Side-chain swaps in a minibinder for a putative pre-16S rRNA nuclease

The starting design was a helical minibinder of 94 residues, modelled with its second and third helices against a putative bacterial pre-16S rRNA nuclease.

Target: MKYLGIDYGTRRLGLAVSGELDFSYPLAVIENTETLLSDIEKICKDNKIESIVIGESKDFAQNDNEIMTEVREFKAKLEESLGLPVHLHPEFLTSMEAERLQGSNSLNDASAAALILKSYLDTINNKNNNI

Starting design: SKSLEELRREVKELKAEFLRDRKELKEAFKDEAPKDPYLRAFLELEEDGLRKAEKLLAKEELSAEEFEAIAEDFRGIIGAERRFFEAMKARRAQ

Computed backbone of the complex, before any changes:
């Protein structure tokens, strides 16, 4: 199955892909503009994406933060527009560590998306909870 | 269409190309690695992906379709690594 991983930001999205190896790798960074949904649709078609994973940001108390309202709206729009399954996956510490030293840029954002996707794939490949 | 033996050879060659490119990336930016969390994260992604690929390739029997999928994934990561290498070079020049 081919997956698209998304590190959602208010200005930019980091994108990553994974296929049959479950090998996550950075793909691109795109701008968060009025054309975002059509941009993602094209990327999904070009890369034959069958499922989407978006990073879910939580604080130490596991409460939603401000960006998660935007992310949930985006998830709903993606599901309606593309008809693909969209999963939220906890993004804890790794994305914040990556941004702390460099700030957001194309190298940082796409790598963060790849880490999110890797974490998700590691979780679903753990058969302890899937009998 | 390619034989199973040809596909197996192609995957072996792509894995070797990936490993050479990874070694080149690590050598080219060895001084940056201790202080660049994005480079460290990318190298860790590659290490994890290689471990997963080796586990899958160790199975006694793989179909032609499985080998084709593995080859496609290796081509994707080789492309990603080359883009990452160029981005690191551009960053160093600044």
């Amino acid at each position: 199955m081919k997956y698209l991983g998304i590190d959602y930001g208010t200005r930019r999205l980091g994108l990553a892909v994974s296929g049959e190896l479950d090998f996550s790798y950075p793909l691109a960074v795109i701008e968060n503009t009025e054309t975002l949904l059509s941009d993602i649709e094209k990327i999904c078609k070009d890369n034959k994406i069958e499922s989407i994973v978006i990073g879910e940001s939580k604080d130490f108390a596991q409460n939603d933060n401000e960006i998660m309202t935007e992310v949930r709206e985006f998830k709903a729009k993606l599901e309606e527009s593309l008809g693909l399954p969209v999963h939220l996956h906890p993004e804890f510490l790794t994305s914040m560590e990556a941004e702390r030293l460099q700030g957001s840029n194309s190298l940082n954002d796409a790598s963060a998306a790849a880490l999110i996707l890797k974490s998700y794939l590691d979780t679903i490949n753990n058969k302890n909870n899937n009998i | 269409s390619k034989s199973l033996e040809e596909l197996r050879r192609e995957v072996k060659e792509l894995k070797a190309e990936f490993l050479r490119d990874r070694k080149e990336l690590k050598e080219a930016f060895k001084d940056e690695a201790p202080k660049d969390p994005y480079l460290r994260a990318f190298l860790e992604l590659e290490e994890d992906g290689l471990r997963k690929a080796e586990k899958l390739l160790a199975k006694e029997e793989l179909s032609a379709e499985e080998f084709e999928a593995i080859a496609e994934d290796f081509r994707g990561i080789i492309g990603a690594e080359r883009r990452f290498f160029e981005a690191m070079k551009a960053r160093r020049a600044q």

Binder helix 2 lay against target helical residues including N108, L115 and K118. Helix 3 followed the target's loop and strand from G19 to P26 and reached target L107. All structures and binding outcomes here were computed, not measured. Each candidate carried swaps made in the best design so far, called the template.

1. For the A69M/R91A candidate, binding probably improved. On helix 3, the longer M69 kept alanine's contact with target E20 and also reached L21. Shortening residue 91 removed an arginine that only grazed the target loop around N105. Either swap could have been responsible, and both entered the template.

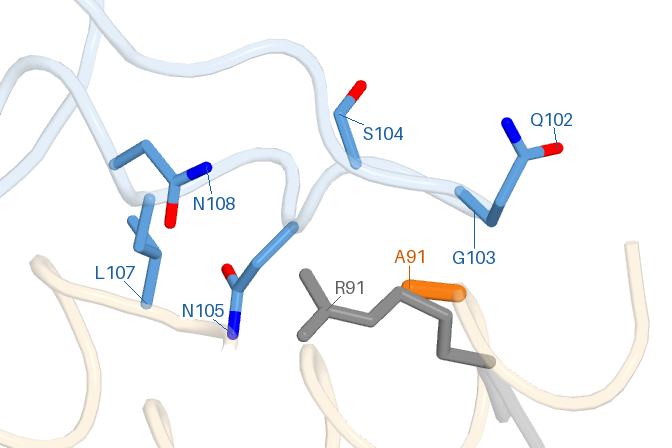
R91A beside target S104, N105, L107 and N108, with the old side chain gray, the new one orange and target residues blue. Only one of the repeated predictions is pictured each time, with dashes for its possible hydrogen bonds; the discussion ignores those that don't recur across predictions.

2. For K52H/A53T, the interface was predicted to bind worse. On helix 2, K52 had hydrogen-bonded to the backbone of target D22, whereas histidine bonded to that of L21. The more polar T53 lost alanine's contact with target F23. A new salt bridge from binder D48 to target K118 apparently did not compensate, and the template stayed.

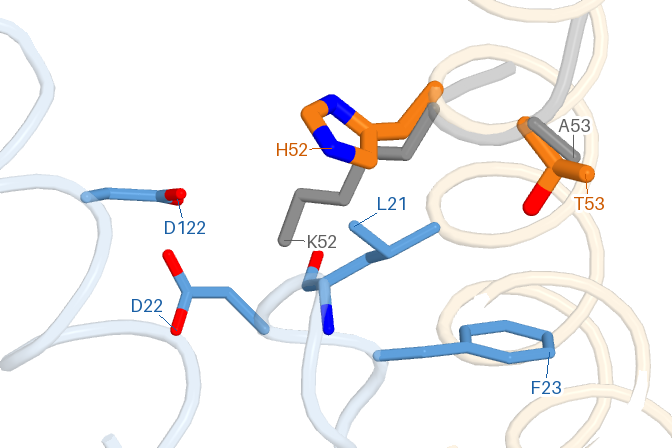
K52H and A53T with target L21, D22 and F23.

3. The A53M/F84M candidate was expected to associate more readily than the template. M53 rested against target L21, where alanine had touched F23. On helix 3, F84 had only brushed the target, but M84 settled against L107. Flexible, nonpolar methionines plausibly suited these two leucines, and binder R83 also gained a hydrogen bond to the backbone of target L27. Both swaps were carried forward.

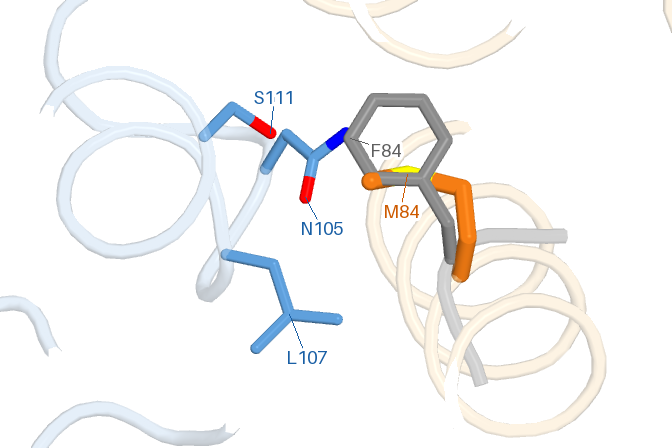
F84M with target N105, L107 and S111.

4. Introduced into the template, A80V/M84L produced a large predicted loss in binding. A80 had lain against target Y25 and M84 against L107, but the candidate could not be placed reliably on the target. Branched side chains may have crowded this face of helix 3, although no dependable contacts were available to show it. The pair was dropped.

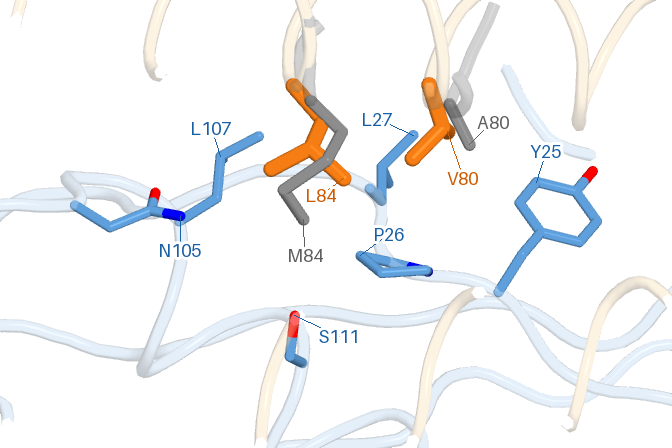
A80V and M84L, laid onto the template's pose, with target Y25, P26 and L107.

5. Under R83E/M84S, the modelled interaction was strongly disfavoured. R83 had hydrogen-bonded to the backbone of target P26 and L27. Glutamate, which cannot donate such bonds to backbone carbonyls, made no lasting contact. S84 still touched target L107 but offered less nonpolar surface. Neither swap was kept.

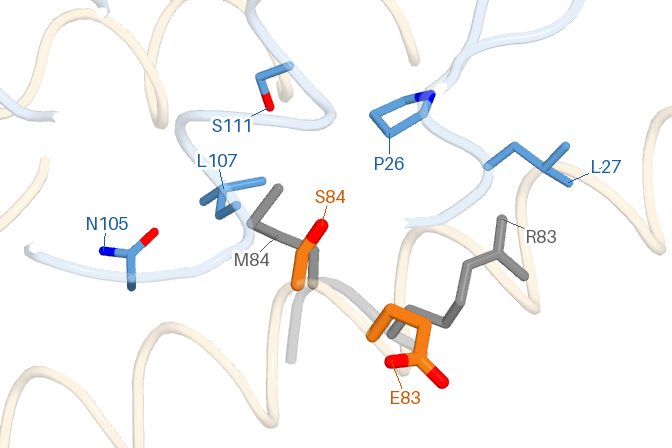
R83E and M84S with target P26, L27 and L107.

6. For K52F/E72D, binding probably deteriorated sharply. F52 touched target L21 but, having no side-chain donor, gave up the bond to the D22 backbone. On helix 3, the shorter D72 lost glutamate's salt bridge to target K2 and its contact with E20. Two polar links had gone together, and the template was retained.

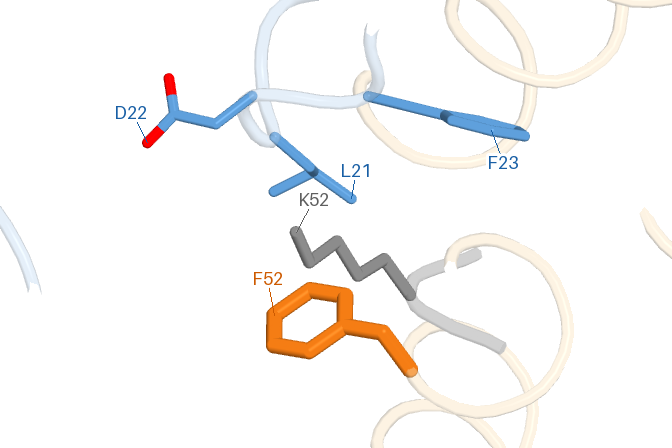
K52F with target L21, D22 and F23.

7. For K52N/E72K, the interface was predicted to bind about as well as before. N52 hydrogen-bonded to the backbone of both target L21 and D22, preserving the D22 link that histidine and phenylalanine had lost. K72 traded the salt bridge to target K2 for one to E20. Keeping a polar partner at each position may have mattered more than the particular charges. The template was unchanged.

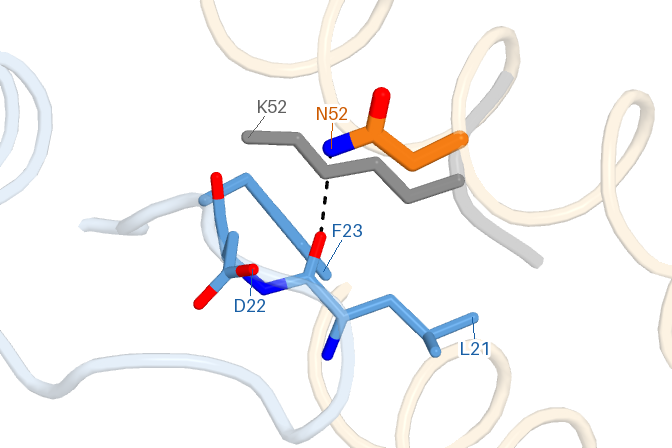
K52N with target L21, D22 and F23.

8. The D73I/R83Y candidate was expected to associate far less readily. On helix 3, D73 had hydrogen-bonded to the backbone of target E20 and L21, and R83 to that of P26 and L27. With both replaced, no trustworthy binding arrangement emerged. Isoleucine could not supply aspartate's bonds, and tyrosine was probably a poor substitute for arginine's branched donor group. Both swaps were discarded.

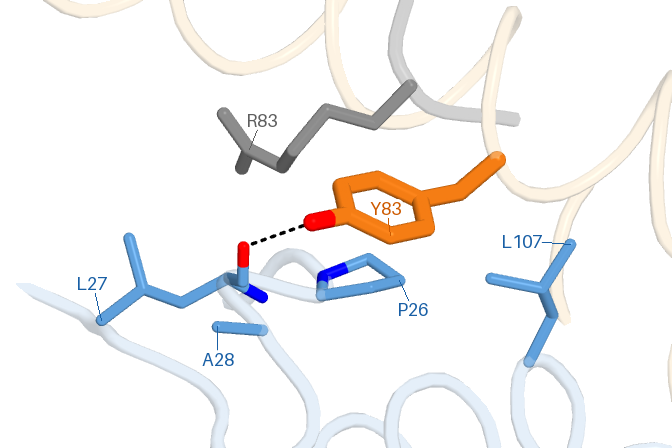
R83Y with target P26, L27 and A28.

9. Introduced into the template, Y38W/I77L produced a predicted gain in binding. On helix 2, the larger W38 kept tyrosine's contacts with target N108, S111 and A112 and added M96 and R100. On helix 3, L77 touched target Y25 as well as F23. Broader packing may have outweighed the loss of the salt bridge between binder E72 and target K2. This candidate became the template.

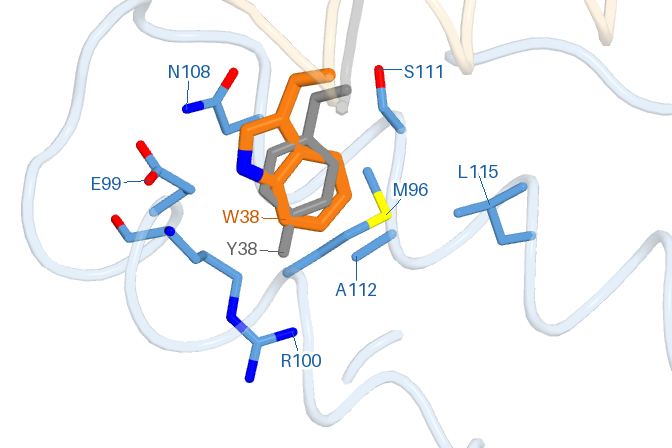
Y38W with target M96, R100, N108, S111 and A112.

10. Under W38Y/M69A, the modelled interaction was essentially unaffected. Y38 retained all of tryptophan's target partners except R100, and A69 touched target E20 as methionine had. Neither large side chain therefore seemed essential, which hinted that their partner swaps, I77L and R91A, had contributed to the earlier gains. The template kept W38 and M69.

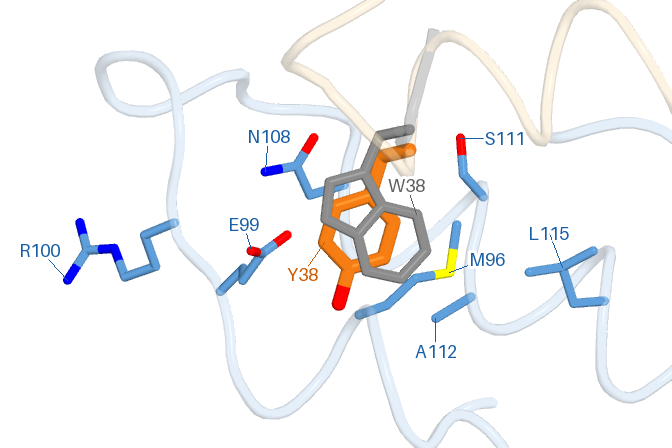
W38Y with target M96, R100, N108, S111 and A112.

11. For F42W/M69W, binding probably deteriorated greatly. On helix 2, W42 added target Y25 to phenylalanine's contact with P26, while W69 remained against target E20. Binder M88 lost touch with target N105, but the contacts hardly explained so large a decline. The bulky rings may have fitted poorly, and neither was adopted.

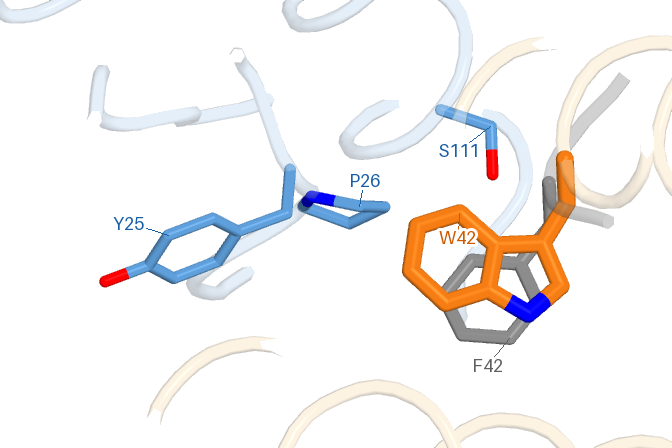
F42W with target Y25, P26 and S111.

12. For D73T/L77F, the interface was predicted to bind far worse. The template's D73 had held the backbone of target E20 and L21, and L77 had lain against F23 and Y25. This candidate found no reliable placement, like the earlier one lacking D73. The carboxylate's hydrogen bonds were a likely common factor, though the larger F77 could also have interfered. The template stood.

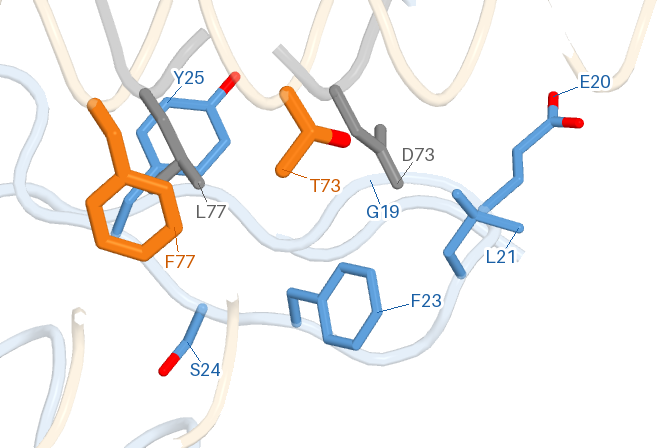
D73T and L77F with target E20, L21, F23 and Y25.

13. The D48S/R83I candidate was expected to associate much less readily. On helix 2, the short, neutral S48 lost aspartate's contact with target K118. I83 still lay against target L27 but made neither of arginine's backbone hydrogen bonds, suggesting that nonpolar contact alone was insufficient there. The swaps were set aside.

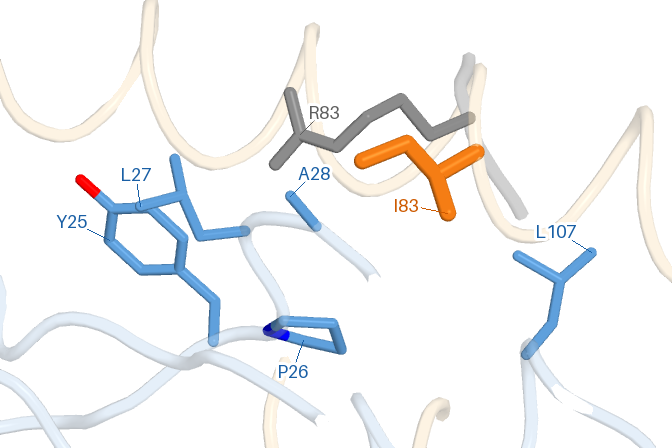
R83I with target P26, L27 and A28.

14. Introduced into the template, L56N/I70L produced no appreciable change in predicted binding. N56, on helix 2, touched target L21 as leucine had, and residue 70, on helix 3, only skimmed it in either form. Both positions appeared to lie at a tolerant edge of the interface. The template remained as it was.

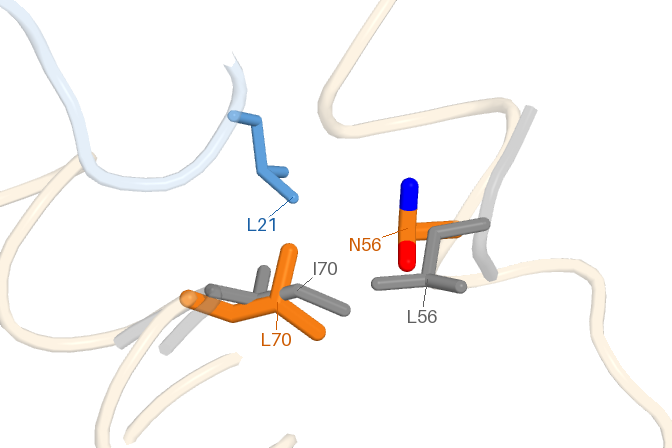
L56N and I70L with target L21.

15. Under L45I/R83K, the modelled interaction was heavily disfavoured. On helix 2, I45 kept target A114 and L115 but exchanged K118 for Y25. K83 preserved the positive charge and the bond to the target L27 backbone, yet lost the bond to P26. Lysine's single amino group may have been unable to span both sites, although the altered branching at 45 could have shared the cost. Neither swap was retained.

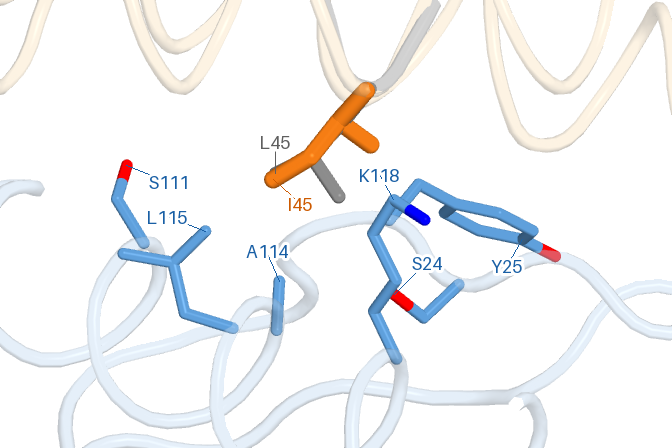
L45I with target Y25, A114, L115 and K118.

16. For M53L/L77I, binding probably deteriorated. L53 still touched target L21 and F23, and I77 still touched F23 and Y25. Elsewhere, binder W38 lost target M96 but gained a hydrogen bond to the E99 backbone. These contacts gave no clear reason for the decline, though side-chain shape may have mattered. The template kept M53 and L77.

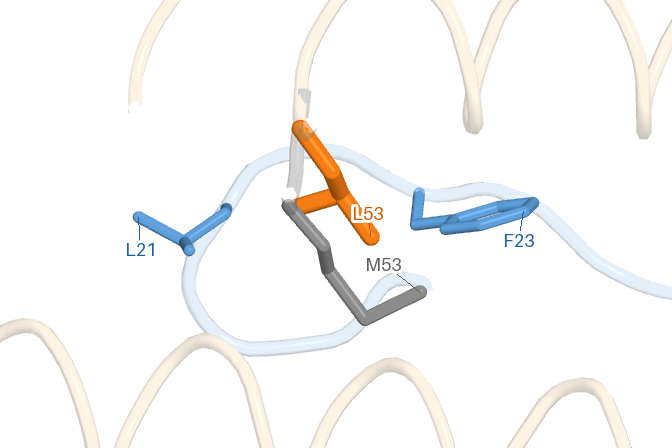
M53L with target L21 and F23.

The best design overall was candidate 9, which carried Y38W/A53M/A69M/I77L/F84M/R91A relative to the start. Its interface was modelled with confidence, and its predicted binding was far better than that of the starting design.

Final design: SKSLEELRREVKELKAEFLRDRKELKEAFKDEAPKDPWLRAFLELEEDGLRKMEKLLAKEELSAEEFEMIAEDFRGLIGAERRMFEAMKAARAQ

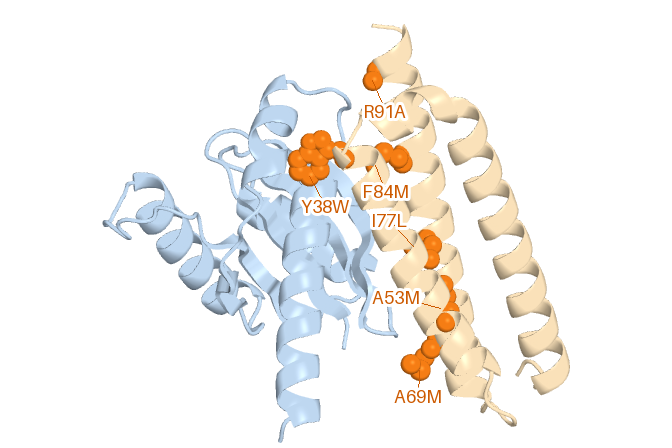
The whole final complex, with the target pale blue, the binder pale orange and the side chains that differ from the start as orange spheres.

Because swaps came in pairs, the preferences at single positions remained inferences. The predictions most consistently favoured side chains that hydrogen-bonded to the target's backbone: aspartate at binder position 73 for target E20 and L21, arginine at 83 for P26 and L27, and lysine or asparagine at 52 for D22.

Around these anchors they favoured well-fitted nonpolar packing. Binder M53 and L77 covered target L21, F23 and Y25, with a small A80 also against Y25 and F42 against P26. Binder M84 met target L107, L45 met A114, L115 and K118, and tryptophan or tyrosine at 38 lay between M96 and A112. Binder positions 56 and 70 appeared tolerant, as did 72 when it kept a charged partner.

The predictions argued against replacing binder D73 or R83, even with lysine at 83, and against losing the bond to target D22. They also cautioned against extra bulk at binder positions 42, 69, 77 and 80 beyond that of the final design, and against assuming that similar nonpolar side chains were interchangeable at 45, 53, 77 and 84.